The starting design, an 85-residue helical minibinder, sat against a tryptophan-, leucine- and arginine-rich helical surface of its target, a winged helix-turn-helix transcriptional regulator from Synechococcales. All structures and binding changes described here were computed, not measured.

Target sequence: MDYPASTLRRAQRAMVCSPFQKVLFEVMCDRSISLQTIAGAPGVQHRYTDRELPEPRVESALLWLIQVGVLRREVDGQGLTDSFRLTPLGRQLVAQPASALEGTEPSRIDWLRDTWSRWLRGRL

Starting binder sequence: DDDDFSDMDDEEFEDMLELLAAQLEIEDPHERRILAQFLRAKRQGRAAFERFLRRFKNPIAKFMFRVLAPFLNYLRRERRRRRAR

Structure prediction before any mutation:
Amino acid sequence: MDYPASTLRRAQRAMVCSPFQKVLFEVMCDRSISLQTIAGAPGVQHRYTDRELPEPRVESALLWLIQVGVLRREVDGQGLTDSFRLTPLGRQLVAQPASALEGTEPSRIDWLRDTWSRWLRGRL
Amino acid sequence: DDDDFSDMDDEEFEDMLELLAAQLEIEDPHERRILAQFLRAKRQGRAAFERFLRRFKNPIAKFMFRVLAPFLNYLRRERRRRRAR
């Protein structure tokens, strides 16, 4: 356990409030996943999302997960890619019991806390 | 109409601000000021609240403040219940 409780709480809340299903994070334990695979029809087909989401919304959600420390953007010899991988923090959160992520709907207060943190903190 | 806060006196205003800030985990003075502006707008009425919302270009932020209003109502009722004991 190398992370402050507040860091873990913020990251876990962001994951639960994200549009992504747990299966996406489970697959990311094994490999990086591209934006194009998560967005649109492919995302629904892989069960990464419950509905088709446009690339900008998926990218915005992924970038928030980077900011809270769950994800990192993959790099190659040409620079940053459109693929994303789990950080050590993200792997720790995915390893938690399924009831911690799967089947848990974010409470209204959790959504409010995440939304305030994501869209208002540091931007005003 | 559903969530009339015009009868909130200054003491209740400060209590509700502290409760709301605690619930949202808001400690930054600038962010607390925004929260106070939200609460003041709700106390003043619908027109003031709509003017408050226009300050934010992001529709997600606007929606968040609209969702915050019923939560404020809940917190207010909880405060009244505790003080009645």

Binder helix 4 ran along the target from Arg108 to Leu120, while helix 2 lay against target Trp116, Arg121 and Leu124. The end of helix 1 and the following loop met target Leu112, Arg113 and Trp116 and reached Arg9 and Arg13. Each candidate carried one binder edit and was compared with the baseline, the best design up to that point.

The edit p.Leu35Glu put a carboxylate in helix 2, where leucine had rested against target Trp116. Predicted affinity decreased sharply, and the binder could no longer be placed reliably. A charge was probably costly at this nonpolar contact.

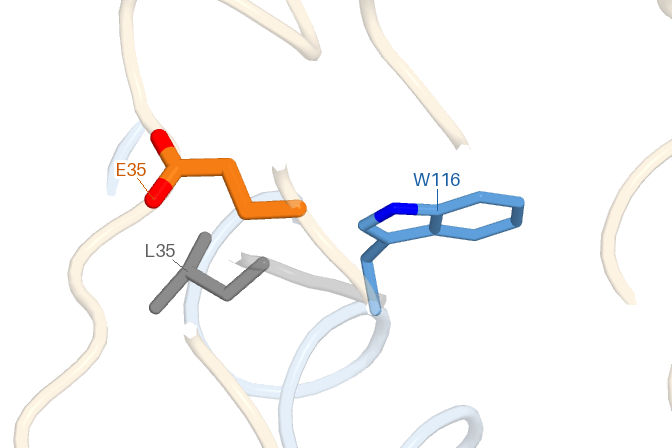
The p.Leu35Glu site with target Trp116, showing the old side chain in gray, the new one in orange and the target residue in blue. Here and below, any dashes link polar atoms that lie close in one sampled model; the text follows the consensus of the predictions, so the two can differ.

In helix 4, p.Pro70Lys replaced a proline that had no consistent contact with the target. The candidate ranked higher and became the baseline. Lysine found no lasting partner either, so contacts did not explain the gain. Removing a proline, which cannot donate a backbone hydrogen bond, may have steadied this stretch of helix.

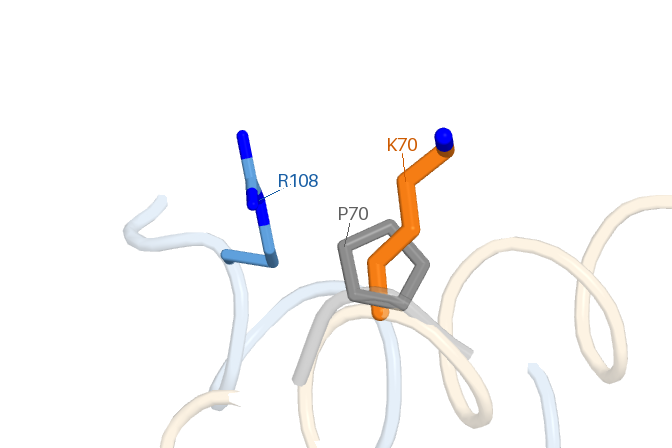
The p.Pro70Lys site with target Arg108.

The edit p.Ala61Val enlarged a helix 4 residue that only grazed target Leu120. The calculation favored it, and it was carried forward. Valine settled against Leu120, suggesting that its added methyl groups filled nonpolar space beyond the reach of alanine.

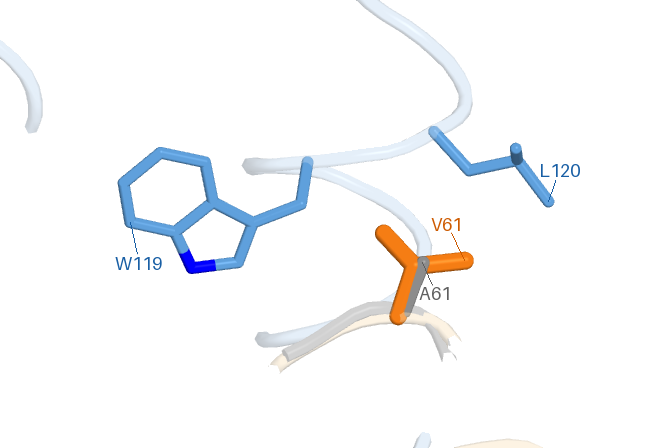
The p.Ala61Val site with target Trp119 and Leu120.

In helix 2, p.Glu31Tyr replaced a glutamate that lay against target Trp116 and Arg121, forming a hydrogen bond to the former and a salt bridge to the latter. This candidate ranked lower. Tyrosine still touched both residues but made neither polar interaction, and binder Ile34 lost contact with Trp116. Aromatic bulk apparently could not compensate for the missing carboxylate.

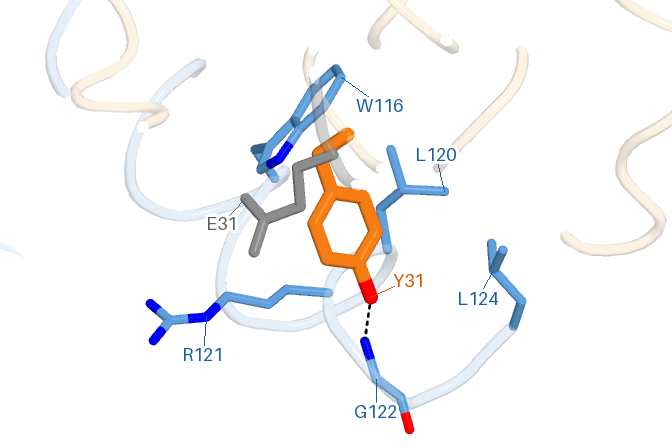
The p.Glu31Tyr site with target Trp116, Leu120, Arg121 and Leu124.

With p.Glu31Leu, the same partner of target Trp116 and Arg121 became aliphatic. Predicted affinity decreased. Leucine lay against both and also reached target Leu120, but the lost hydrogen bond and salt bridge probably outweighed the extra nonpolar contact.

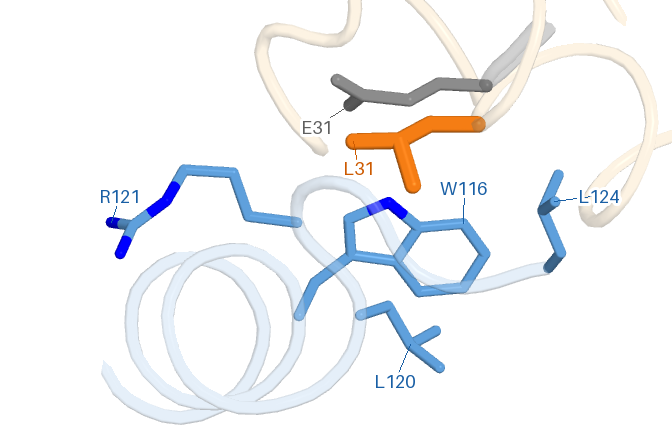
The p.Glu31Leu site with target Trp116, Leu120, Arg121 and Leu124.

The edit p.Glu25Lys reversed the charge of a loop residue that formed salt bridges with target Arg9, Arg13 and Arg113. It was strongly disfavored by the calculation. The bridges disappeared, and lysine remained against Arg113, bringing like charges together. Attraction to the arginine cluster had probably turned into repulsion.

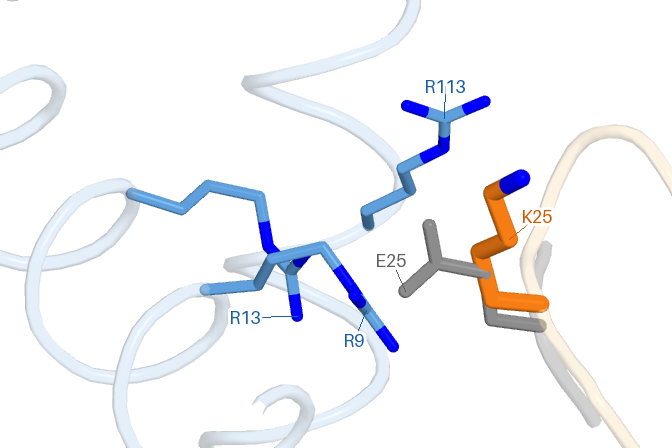
The p.Glu25Lys site with target Arg9, Arg13 and Arg113.

At the start of helix 4, p.Pro59Glu replaced a proline with no persistent target contact. The candidate ranked far lower. Glutamate also lacked a stable partner, and the binder shifted on the target. Direct contacts offered no explanation, although proline often suits the first turn of a helix and may have helped position this one.

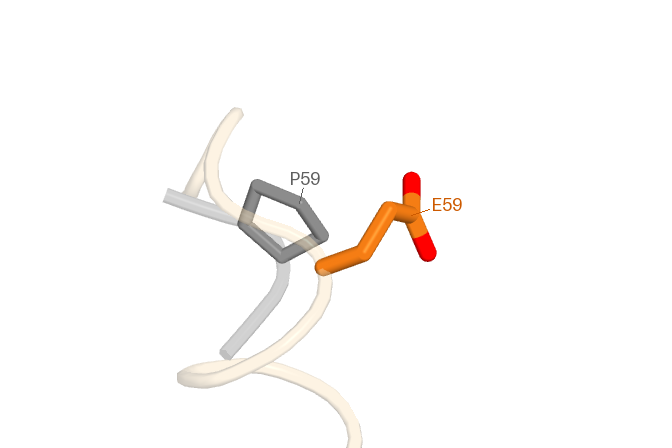
The p.Pro59Glu site, with no target residue near enough to be drawn.

The edit p.Val67Met lengthened a helix 4 side chain that touched target Arg108, Trp111 and Leu112. Predicted affinity was essentially unchanged, and valine was retained. Methionine touched only Trp111, suggesting that the other contacts at this position contributed little or were compensated for.

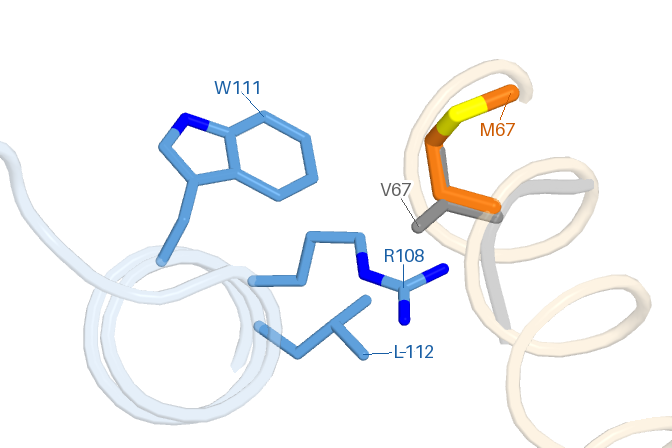
The p.Val67Met site with target Arg108, Trp111 and Leu112.

Farther along helix 4, p.Tyr74Glu replaced a tyrosine that did not consistently engage the target. Predicted affinity increased, and the edit joined p.Pro70Lys + p.Ala61Val in the baseline. Glutamate formed a salt bridge with target Arg108, and this charge pairing at the edge of the interface was the likely source of the gain.

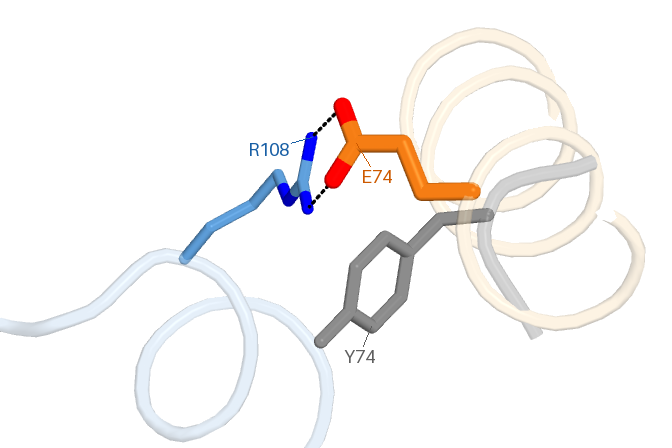
The p.Tyr74Glu site with target Arg108.

One helical turn back, p.Phe71Glu removed a ring that lay across target Arg108, Ile109 and Leu112. The candidate ranked about level with the baseline and was not adopted. Glutamate kept the Leu112 contact and formed a salt bridge with Arg108, while binder Ile34 gained contact with target Leu124. These additions may have offset the lost aromatic packing.

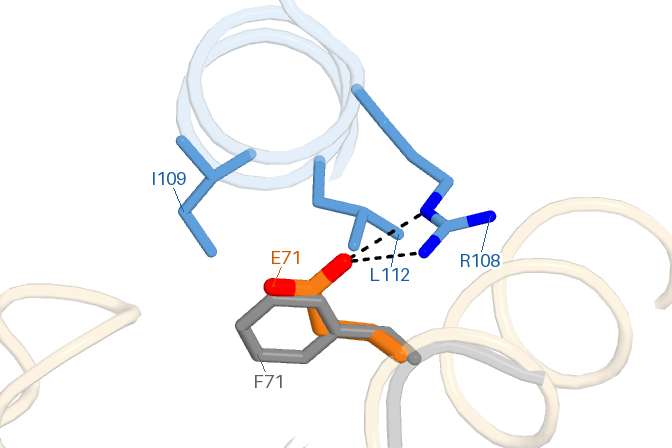
The p.Phe71Glu site with target Arg108, Ile109 and Leu112.

The edit p.Met64Phe introduced a ring in helix 4 where methionine met target Trp111, Thr115 and Trp116. The calculation showed no clear preference, so methionine stayed. Phenylalanine kept those partners and added target Leu112 and Leu120, and binder Ile34 reached target Leu124. However, binder Leu24, Phe56 and Val61 lost their baseline contacts with target Trp116, Leu120 and Trp119, respectively. The ring seemed to redistribute packing without improving it.

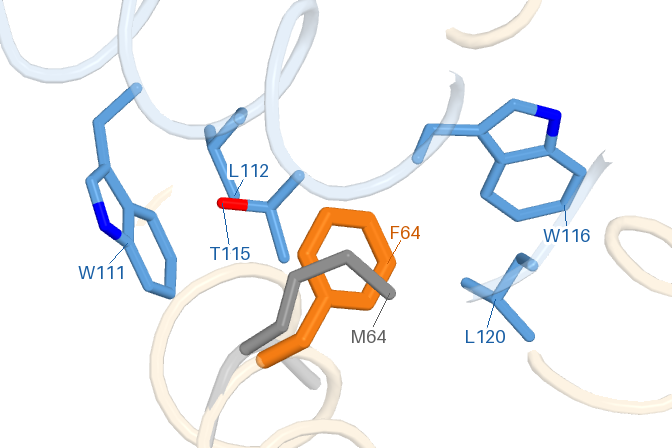
The p.Met64Phe site with target Trp111, Leu112, Thr115, Trp116 and Leu120.

At the adjacent position, p.Phe63Arg replaced a ring that leaned on target Trp111. Predicted affinity hardly moved, and the baseline stood. Arginine also lay against Trp111, plausibly because its long chain and flat guanidinium group can cover an indole ring much as phenylalanine does.

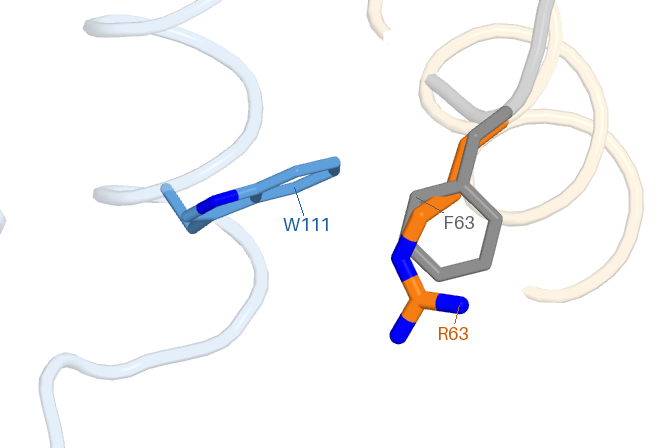
The p.Phe63Arg site with target Trp111.

The edit p.Val67Glu placed an acid in helix 4 where valine contacted target Arg108, Trp111 and Leu112. The ranking was about the same, and the edit was set aside. Glutamate touched only Trp111 and formed no salt bridge with Arg108. Together with the methionine result, this suggested a permissive, perhaps partly exposed position.

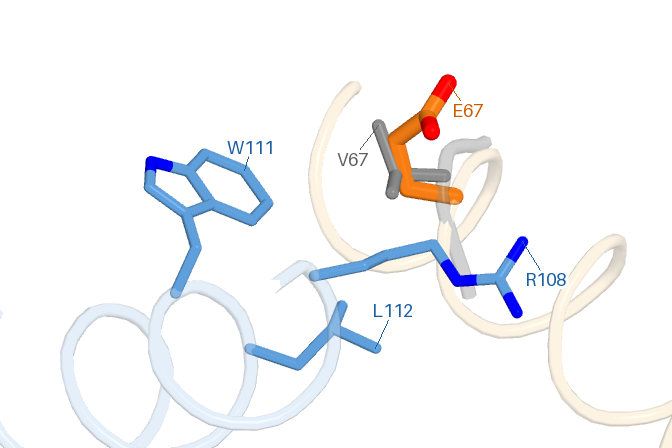
The p.Val67Glu site with target Arg108, Trp111 and Leu112.

Early in helix 4, p.Ile60Met exchanged a branched side chain resting on target Trp119 for a flexible one. It was neither favored nor disfavored, and isoleucine was kept. Methionine met target Trp111 instead, and binder Ile34 picked up target Leu124. One tryptophan contact may have been worth about as much as the other.

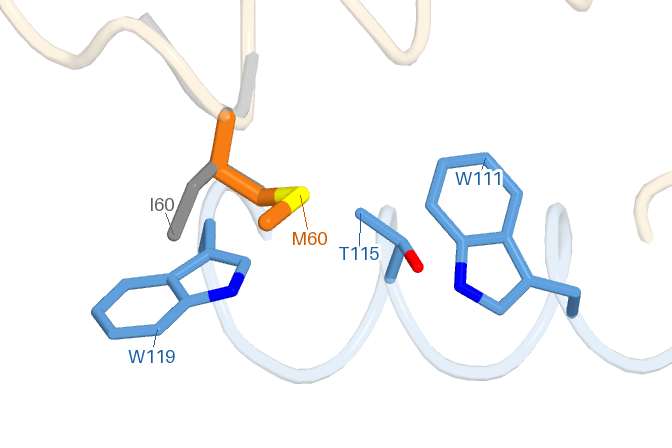
The p.Ile60Met site with target Trp111, Thr115 and Trp119.

With p.Glu31Ile, a β-branched residue replaced the helix 2 glutamate that bonded to target Trp116 and Arg121. The decrease in predicted affinity was large, and no dependable bound arrangement emerged. Loss of the carboxylate probably contributed, as with tyrosine and leucine, and branching close to the helical backbone may have added a steric penalty.

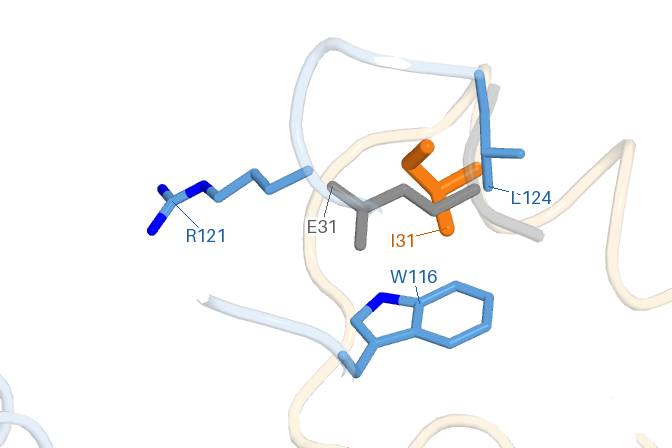
The p.Glu31Ile site with target Trp116, Arg121 and Leu124.

The edit p.Glu74Phe put an aromatic ring in place of the helix 4 glutamate paired with target Arg108. The candidate ranked lower. Phenylalanine made no sustained target contact, and binder Phe71 parted from Arg108, although binder Ile34 gained target Leu124. Like the earlier comparison with tyrosine, this pointed to charge as the useful property here.

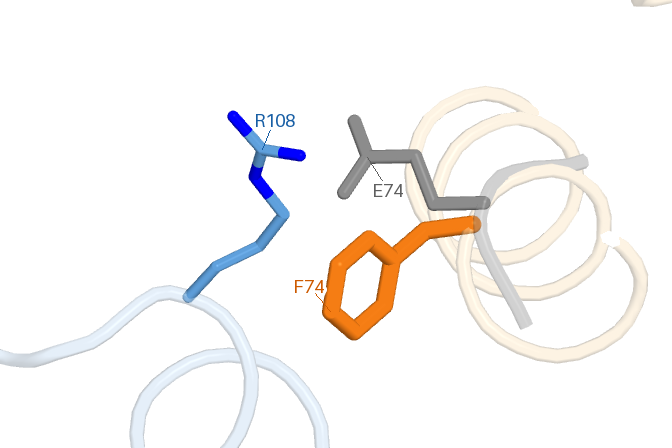
The p.Glu74Phe site with target Arg108.

In the loop before helix 4, p.Asn58Asp added a negative charge where asparagine just brushed target Trp119. Predicted affinity remained similar, and the edit was not carried forward. Aspartate formed a salt bridge with target Arg123, and binder Ile34 contacted target Leu124. The new ion pair may have done little more than repay the cost of displacing water.

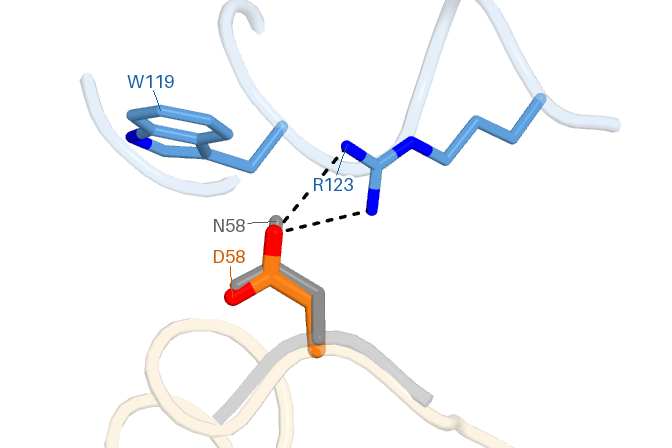
The p.Asn58Asp site with target Trp119 and Arg123.

The best design overall was p.Ala61Val + p.Pro70Lys + p.Tyr74Glu, which ranked far higher than the start. In its confidently predicted interface, binder Val61 rested on target Trp119 rather than Leu120, and binder Glu74 paired with target Arg108.

Final binder sequence: DDDDFSDMDDEEFEDMLELLAAQLEIEDPHERRILAQFLRAKRQGRAAFERFLRRFKNPIVKFMFRVLAKFLNELRRERRRRRAR

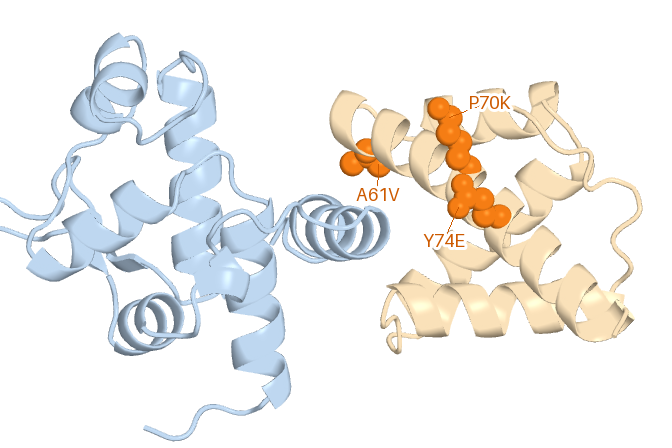
The final complex, with the target in pale blue, the binder in pale orange and the side chains that differ from the start as orange spheres.

Overall, the predictions favored a nonpolar binder face bordered by well-placed acids: Glu25 for target Arg9, Arg13 and Arg113, Glu31 for target Trp116 and Arg121, and Glu74 for target Arg108. Within that face, they preferred leucine to glutamate at binder position 35 and valine to alanine at 61. Binder Leu24, Ile26, Ile34, Phe65 and Leu68 also covered the patch formed by target Leu112 and Trp116, but were not varied. Binder positions 60, 63, 64, 67 and 71 tolerated the replacements tried, and added salt bridges at 58 and 71 brought no net benefit. Away from direct contact, proline was favored at 59 and lysine at 70. The changes to avoid, according to the predictions, were a positive charge at 25, hydrophobic or aromatic residues at 31, an acid at 35 or 59, and an aromatic ring at 74.